Sequence variants of a minibinder against a DUF1877 domain-containing protein

The target was a DUF1877 domain-containing protein from Streptomycetaceae.

Target sequence: MSLNVDTFIYEANGKWTLLEDPDDDYNKTRAGFESARQKLWGSAAVQALGAHFFPRLDGDNLQVEPGEIDDFLAECGAIRPHLDQLGEVSGYGTEYVTKCFNNIVAASVRAKAEGGGVIVW

Starting binder sequence: NEGSPEPELEDYFTGLDKVFSAKAFADLRENDPEFQGLQAENLAIKANAAKDPRKALKQVMDVITRLKVLLWDRGYKDFRKYLNQ

Structure prediction before any mutation:
Amino acid sequence: MSLNVDTFIYEANGKWTLLEDPDDDYNKTRAGFESARQKLWGSAAVQALGAHFFPRLDGDNLQVEPGEIDDFLAECGAIRPHLDQLGEVSGYGTEYVTKCFNNIVAASVRAKAEGGGVIVW
Amino acid sequence: NEGSPEPELEDYFTGLDKVFSAKAFADLRENDPEFQGLQAENLAIKANAAKDPRKALKQVMDVITRLKVLLWDRGYKDFRKYLNQ
């Protein structure tokens, strides 16, 4: 079973709810193969970029709370210039890595707009 | 549309089969209507996957998300650690 990214919001009663995908495109939730936890997001290359959020995927869910979204987007900004390198070192290739990365960023931009968070799981 | 599903589709079905058959989730499988409903949806998607693999992939990714939410709500936040028990 592969990794997915979802946007969530907290309801007034404190419960969280996943936001529905408005365009029903299954490619929007893909965040990588299960092996991407070690080969990509938790890799030495990603950690060397100063990442704190993405490496959590090596062994855990990545749950980014609403108050953390700006910091997470800044981390995404630090990773983005290096996607070719990550495609090479992970063995997945640039196109695949970029697709999964863009899905995570899109969910995070939506989370910021909605005042919510993201979970990669 | 009698062709093979996409490689990702087979990986999703393999993973879902592990979850729906896991020993740790036997009580949910026997007694939880939501768990049973997701399993029934998965079986229906599998039965039609060859006819429309792209639709099947959309549907199975939705089932995966809902299954993750269900397991989270039932106390299995890190459900993957239970699949080899």

All structures and effects on binding reported here were computed, and none was measured in an experiment.

Trial 1 put alanine in place of binder Lys58 and asparagine in place of Lys68, both in helix 4. Lys58 had formed a salt bridge with target Asp24 and rested on Tyr26, while Lys68 had hydrogen-bonded to target Asn4 and the Trp121 backbone. For this variant, binding probably persisted unchanged, and the starting design remained the running best. The shorter side chains still touched target Tyr26 and Trp121 but lost the polar bonds. New contacts elsewhere, including a salt bridge from binder Glu6 to target Arg30, may have compensated.

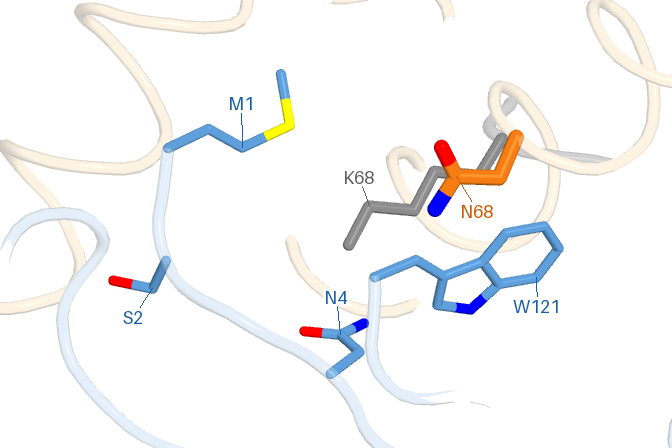
Asparagine (orange) in place of binder Lys68 (gray), with target Met1, Ser2, Asn4 and Trp121 in blue. The close-ups each come from a single predicted structure, whose polar contacts are dashed; the text follows the consensus of the predictions, so the two can differ.

Trial 2 tested glutamate in place of binder Leu16, which lay against target Met1, and histidine in place of binder Leu57, which lay against target Tyr26. Predicted affinity after these swaps stood below that of the running best, and they were dropped. The variant could not be placed reliably on the target. Either polar replacement may have spoiled a hydrophobic contact.

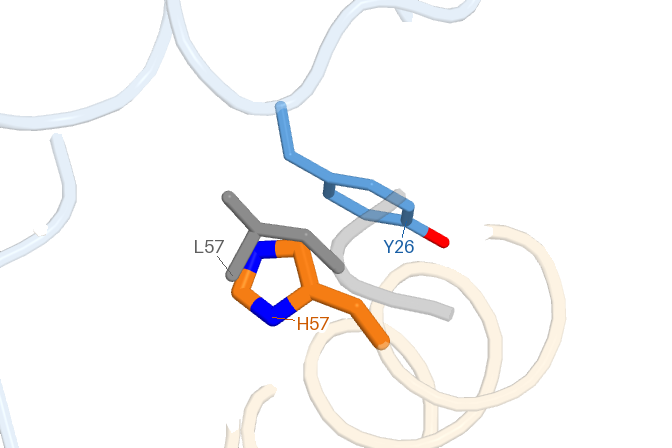
Histidine in place of binder Leu57, beside target Tyr26.

Trial 3 put phenylalanine in place of both Glu6 and Lys58 of the binder. The glutamate had no consistent partner, whereas the lysine met target Asp24 and Tyr26. The binder's modelled hold on the target was essentially unchanged, and neither swap was kept. Phe6 grazed target Tyr26 and Phe58 rested on it, which again suggested that the salt bridge to target Asp24 was dispensable.

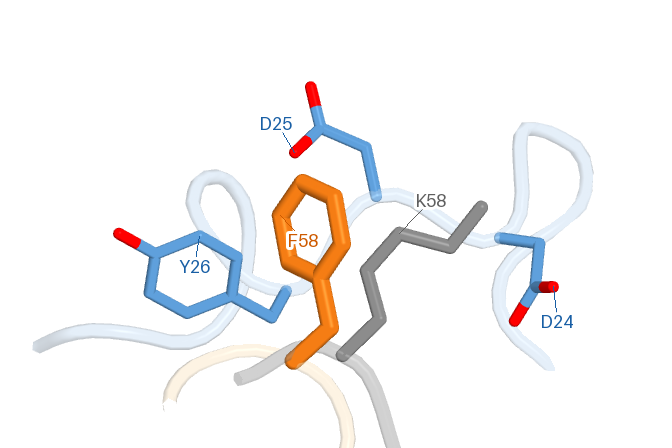
Phenylalanine in place of binder Lys58, with target Asp24, Asp25 and Tyr26.

Trial 4 introduced glutamine in place of Glu8, in binder helix 1, and asparagine in place of Asp78, in a binder loop. Glu8 had formed a salt bridge with target Arg30, and Asp78 had sat near the like charge of target Asp60. Binding probably improved, and this variant became the running best. Gln8 hydrogen-bonded to target Arg30, and Asn78 to target Asp60 and the Gly59 backbone. Replacing a repelled carboxylate with an amide that can donate hydrogen bonds was a plausible cause, although neither swap was tested alone.

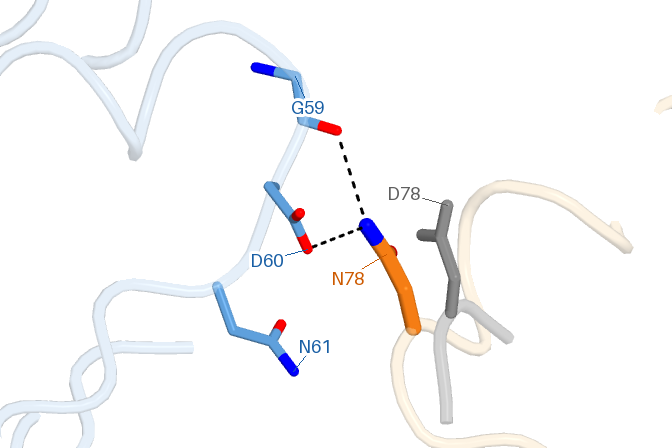
Asparagine in place of binder Asp78, with target Gly59, Asp60 and Asn61.

Trial 5 used glutamate in place of binder Asp11, which brushed target Met1 and Ser2, and arginine in place of binder Lys68, which lay on target Trp121 and bonded to its backbone. Computed affinity stood about level with that of the running best, which was retained. Glu11 reached target Ser2 and Phe33, and Arg68 added hydrogen bonds to target Asn4 and the Ser2 backbone. These gains may have been offset as binder Val69 and Arg80 lost their packing against target Trp121 and Glu34, respectively.

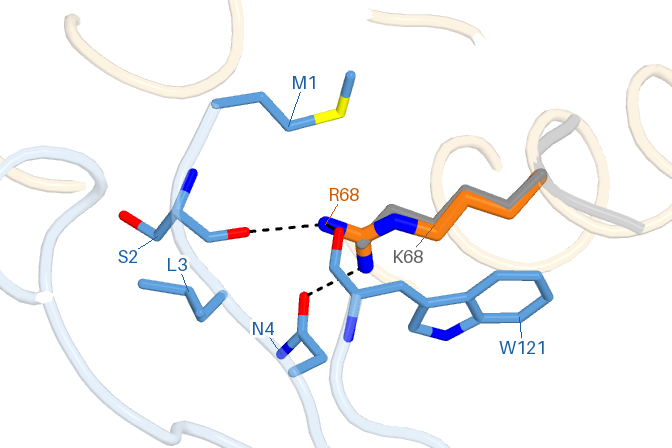
Arginine in place of binder Lys68, with target Met1 through Asn4 and Trp121.

Trial 6 put aspartate in place of Ile64, in binder helix 4, and proline in place of Phe79, in helix 5. Both original residues had touched target Met1. The binder's predicted hold was much stronger, and both swaps were carried forward. The new residues still met target Met1, while binder Pro7, Gln8 and Asp11 now lay against target Phe33. The local contacts did not explain so large a gain. Proline often suits the start of a helix, and one or both swaps may have let helix 1 seat better on the target.

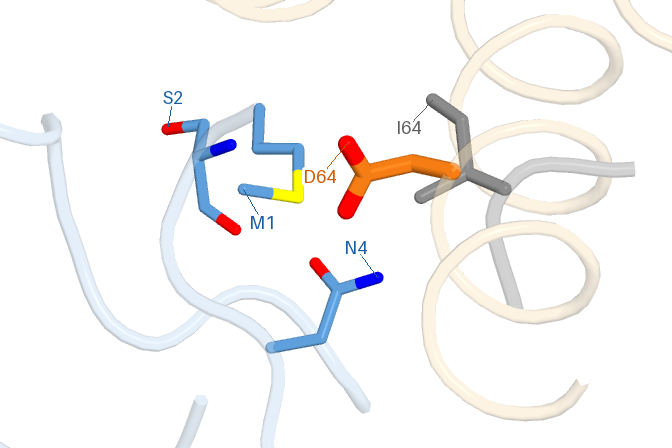
Aspartate in place of binder Ile64, with target Met1, Ser2 and Asn4.

Trial 7 tested threonine in place of binder Asp64, which touched target Met1, and glutamate in place of binder Arg80, which lay against target Met1, Glu34 and Arg37 and formed a salt bridge with Glu34. Binding probably deteriorated sharply, and the variant was set aside. Thr64 still touched target Met1. Glu80 paired with target Arg37 but faced the like charge of Glu34, and binder Gln8 and Tyr12 lost their hydrogen bonds to target Arg30. The charge reversal was a likely cost, though the loss of Asp64 may also have mattered.

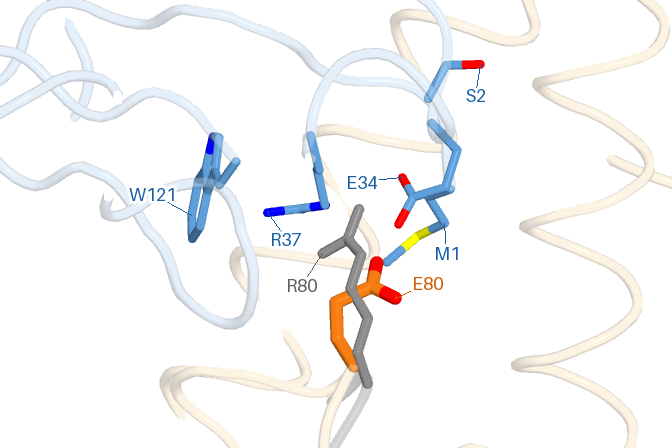
Glutamate in place of binder Arg80, with target Met1, Glu34 and Arg37.

Trial 8 introduced aspartate in place of binder Gln8, which contacted target Arg30 and Phe33, and tyrosine in place of binder Lys68, which bonded to the target backbone at Ser2 and Trp121. Predicted affinity stood far below that of the running best, so neither was kept. Asp8 gained a salt bridge to target Arg30 and a hydrogen bond to Tyr96 but left Phe33. Tyr68 lost the bond to target Ser2, and binder Lys81 lost its salt bridge to target Asp60. The new pairings apparently could not repay these losses.

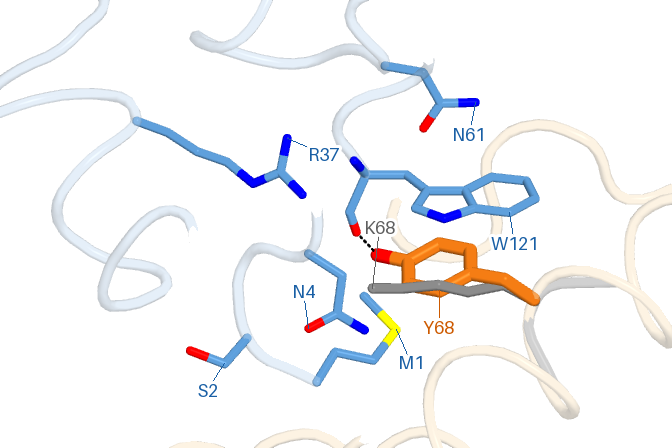
Tyrosine in place of binder Lys68, with target Met1, Ser2 and Trp121.

Trial 9 put tyrosine in place of binder Asp62, which had no stable target contact, and arginine in place of binder Lys81, which paired with target Asp60. The computed hold on the target was about the same, and the running best stayed. Tyr62 leaned on target Tyr26, and Arg81 preserved the salt bridge. Extra aromatic contact at this spot seemed to bring little.

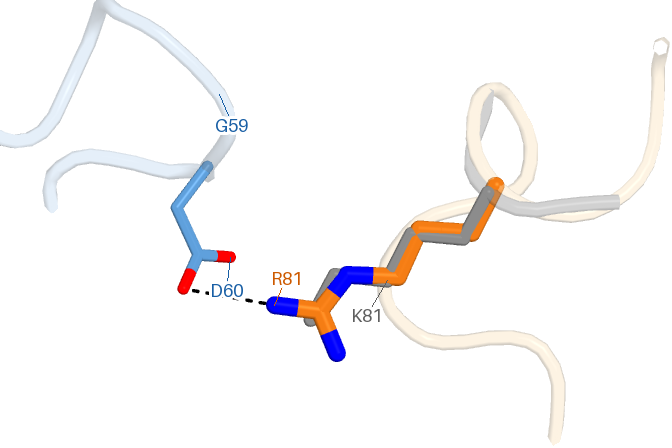
Arginine in place of binder Lys81, with target Gly59 and Asp60.

Trial 10 used arginine in place of binder Glu2, a loop residue that skimmed target Asn27 and Glu95, and serine in place of binder Leu16, which rested on target Met1. Binding probably deteriorated greatly, and the swaps were discarded. No dependable model of the complex emerged. As in trial 2, removing a hydrophobic partner of target Met1 was a possible cause, but Arg2 could not be excluded.

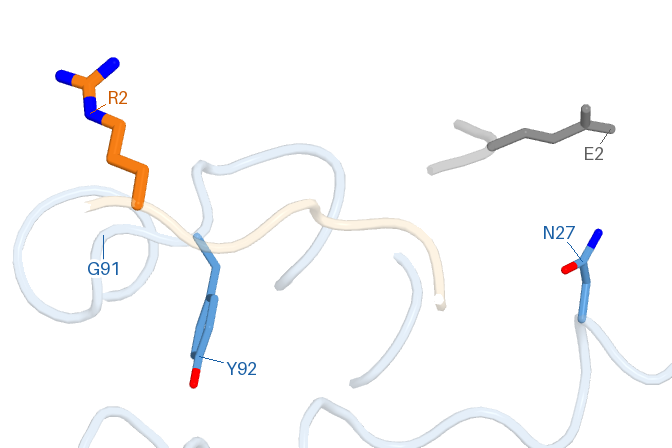
Arginine in place of binder Glu2, superimposed on the earlier design's pose, with target Asn27, Gly91 and Tyr92.

Trial 11 tested proline in place of binder Glu2, with its faint contacts to target Asn27 and Glu95, and tyrosine in place of binder Lys81, the salt-bridge partner of target Asp60. Modelled affinity stood above that of the running best, which this variant replaced. Pro2 nestled against target Phe33, Tyr92 and Tyr96, and Tyr81 hydrogen-bonded to target Asp60. The nonpolar proline ring probably suited that aromatic patch better than a flexible, charged side chain.

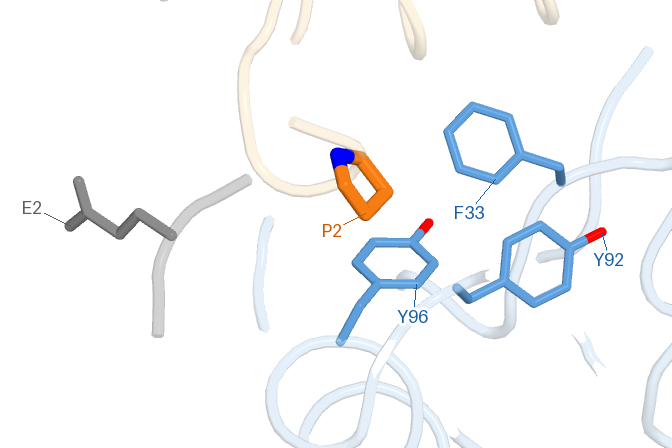
Proline in place of binder Glu2, with the old binder superimposed on the new pose beside target Phe33, Tyr92 and Tyr96.

Trial 12 put arginine in place of binder Lys58, which met target Asp24 and Tyr26, and phenylalanine in place of binder Trp72, which lay against target Trp16 and Trp121. The binder's predicted hold was essentially unchanged, and the swaps were not adopted. Arg58 kept only the contact with target Tyr26. Phe72 reached both target tryptophans, suggesting that a smaller aromatic ring was enough.

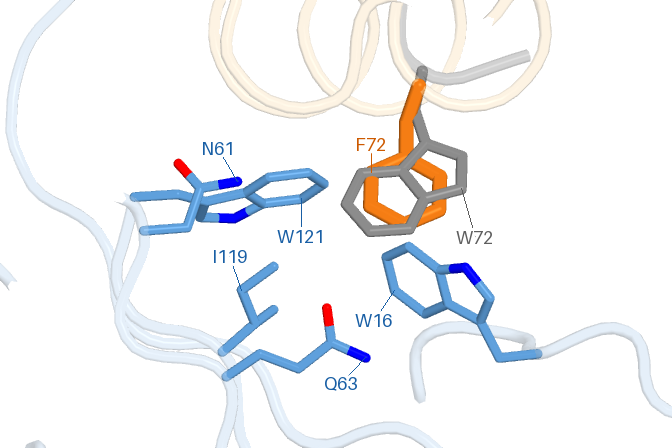
Phenylalanine in place of binder Trp72, with target Trp16, Ile119 and Trp121.

Trial 13 introduced serine in place of binder Asp11 and arginine in place of Lys68. By now Asp11 rested on target Phe33 and hydrogen-bonded to Ser2 and the Glu34 backbone, while Lys68 bonded to the target backbone at Ser2 and Trp121. Binding probably deteriorated severely, and the running best was kept. The variant's placement was too uncertain for contacts to be read. Because Arg68 had been tolerated in trial 5, the loss of the carboxylate was the likelier cause, although that trial had used an earlier design.

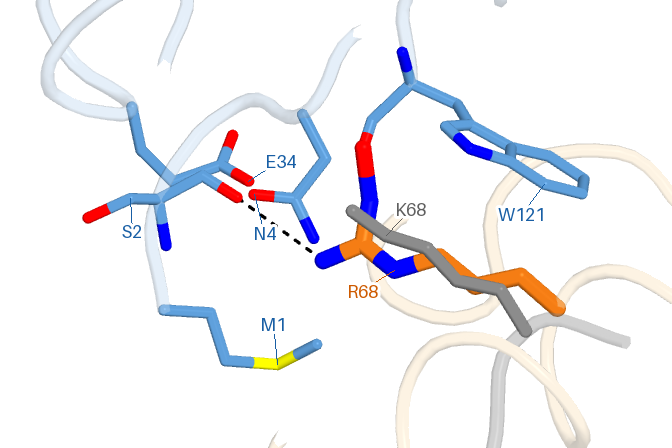
Arginine in place of binder Lys68, with target Met1, Ser2, Asn4, Glu34 and Trp121.

Trial 14 used tyrosine in place of binder Arg54, which grazed target Tyr26, and arginine in place of binder Lys58, which touched the same ring and paired with target Asp24. Computed affinity stood roughly level with that of the running best, and neither swap was retained. Tyr54 found no lasting partner, and Arg58 stayed on target Tyr26 without the salt bridge. These two positions appeared to contribute little.

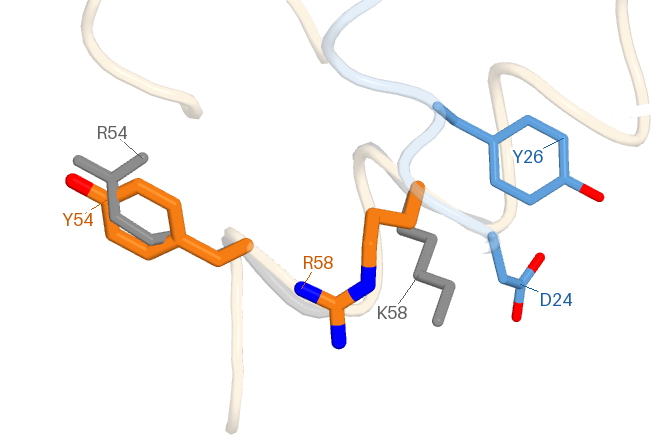
Tyrosine in place of binder Arg54 and arginine in place of Lys58, with target Asp24 and Tyr26.

Trial 15 again put arginine in place of binder Lys58, beside target Asp24 and Tyr26, now with lysine in place of binder Tyr81, which hydrogen-bonded to target Asp60. The modelled hold was about the same, leaving the running best as it was. Arg58 only brushed target Tyr26, as Lys81 did target Gly59 and Asp60. Since Tyr81 could be given up without evident cost, Pro2 probably accounted for most of the gain in trial 11.

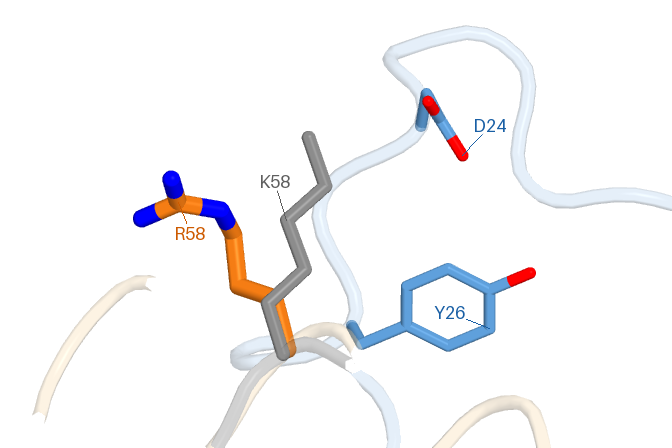
Arginine in place of binder Lys58, with target Asp24 and Tyr26.

Trial 16 tested arginine in place of binder Lys68, which engaged target Met1, Ser2 and Trp121, and lysine in place of binder Arg80, which engaged target Met1, Glu34 and Arg37. Binding probably deteriorated markedly, and the variant was dropped. Arg68 kept the old contacts but approached the like charge of target Arg37, and Lys80 had no consistent contact. Binder Asp11 and Gly15 also lost hydrogen bonds to the target backbone. Both swaps preserved charge, so side-chain shape seemed to matter at one or both sites.

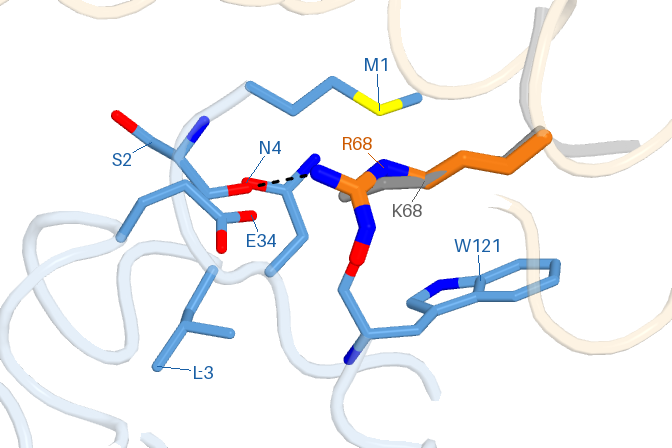
Arginine in place of binder Lys68, with target Met1 through Asn4, Glu34 and Trp121.

Trial 17 put aspartate in place of binder Pro2, which sat on target Phe33, Tyr92 and Tyr96, and methionine in place of binder Asp11, which bonded to target Ser2 and the Glu34 backbone. Predicted affinity stood far below that of the running best, and both swaps were rejected. Asp2 left the aromatic patch, and Met11 touched target Phe33 without the hydrogen bonds. Binder Pro7, Tyr12 and Gly15 also lost contacts, suggesting that helix 1 had become less well anchored.

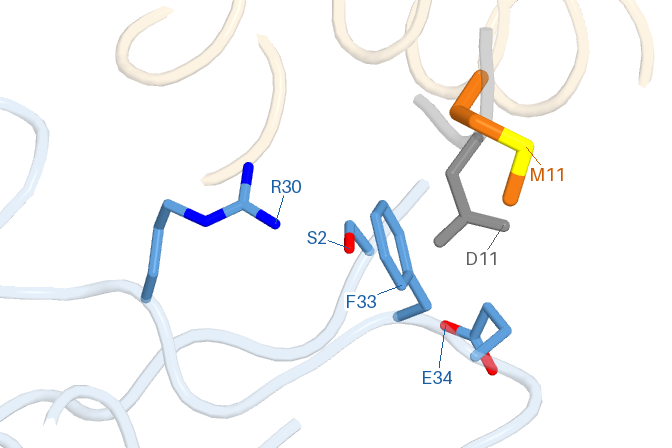
Methionine in place of binder Asp11, with target Ser2, Arg30, Phe33 and Glu34.

Trial 18 introduced isoleucine in place of binder Asp11, the hydrogen-bond partner of target Ser2 and Glu34, and valine in place of binder Pro79, which touched target Met1. The binder's computed hold was much weaker, and the running best was retained. Val79 still met target Met1. Ile11 lay on target Phe33 without polar bonds, while binder Pro2, Pro7 and Gln8 all left that ring. A nonpolar group again seemed a poor substitute for the carboxylate, though removing the proline may have contributed.

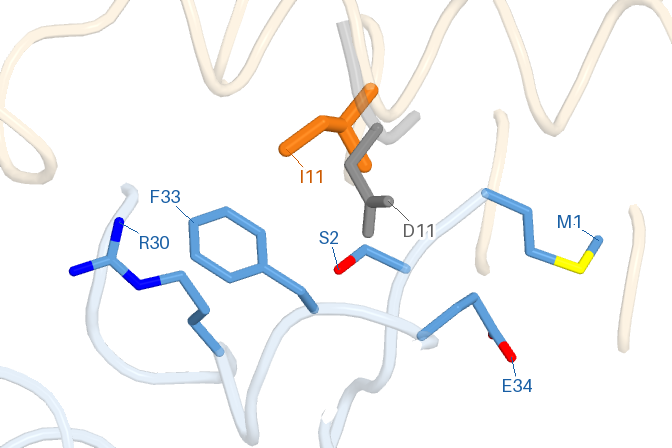
Isoleucine in place of binder Asp11, with target Met1, Ser2, Arg30, Phe33 and Glu34.

Trial 19 used alanine in place of binder Leu16, which rested on target Met1, and methionine in place of binder Asn78, by then only loosely touching target Gly59, Asp60 and Asn61. Binding probably deteriorated steeply, and neither swap was kept. The complex could not be modelled with confidence. This had happened with every replacement of Leu16, pointing to a need for its hydrophobic bulk, although a second swap was always present.

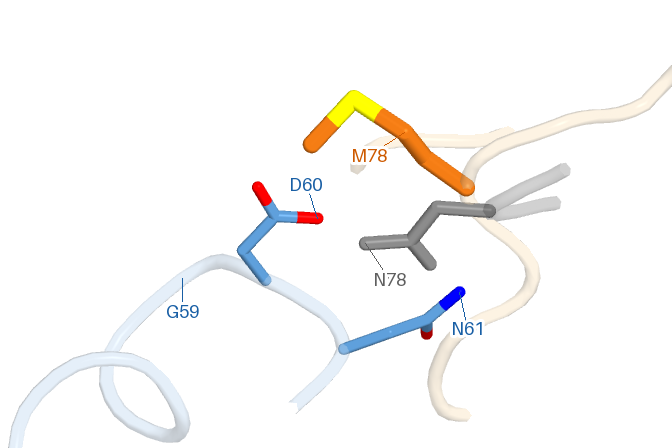
Methionine in place of binder Asn78, superimposed on the earlier design's pose, with target Gly59, Asp60 and Asn61.

The best design overall was that of trial 11, which differed from the start by Pro2, Gln8, Asp64, Asn78, Pro79 and Tyr81. Its interface was modelled with confidence, and its predicted binding was far better than that of the starting design.

Final binder sequence: NPGSPEPQLEDYFTGLDKVFSAKAFADLRENDPEFQGLQAENLAIKANAAKDPRKALKQVMDVDTRLKVLLWDRGYKNPRYYLNQ

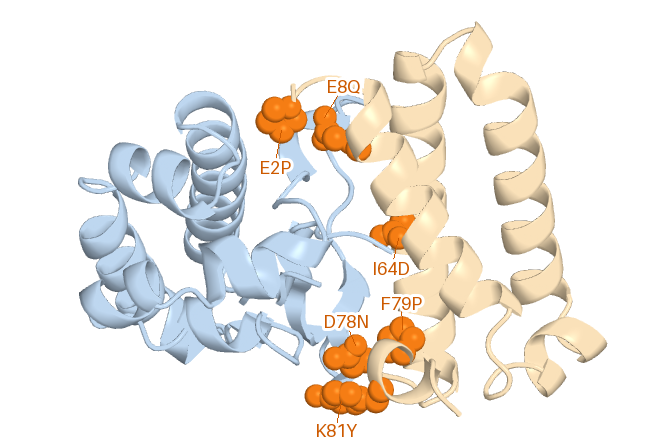
The final complex, with the target in pale blue, the binder in pale orange and the side chains that differ from the start as orange spheres.

Because swaps were made in pairs, preferences at single positions remained inferences. The predictions favored a binder that surrounded target Met1, with leucine at binder position 16 and the combination of Asp64 and Pro79. They also favored covering target Phe33 with binder Pro2, Pro7, Gln8 and Asp11, with Pro2 extending onto target Tyr92 and Tyr96. The preferred polar groups on the binder were a carboxylate at 11 for target Ser2 and the Glu34 backbone, neutral amides at 8 and 78, and arginine at 80 for target Glu34. Lysine was the safest choice at 68, where alternatives were tolerated only in earlier designs. Either tryptophan or phenylalanine at 72 served target Trp16 and Trp121, and binder positions 6, 54, 58, 62 and 81 accepted the changes tried.

The predictions disfavored binders with a small or polar residue at 16, an uncharged one at 11, or an acid at 2 or 8. They likewise argued against replacing binder Arg80, even with lysine, and against setting a negative charge at 78 or 80 beside the acidic side chains of target Asp60 and Glu34.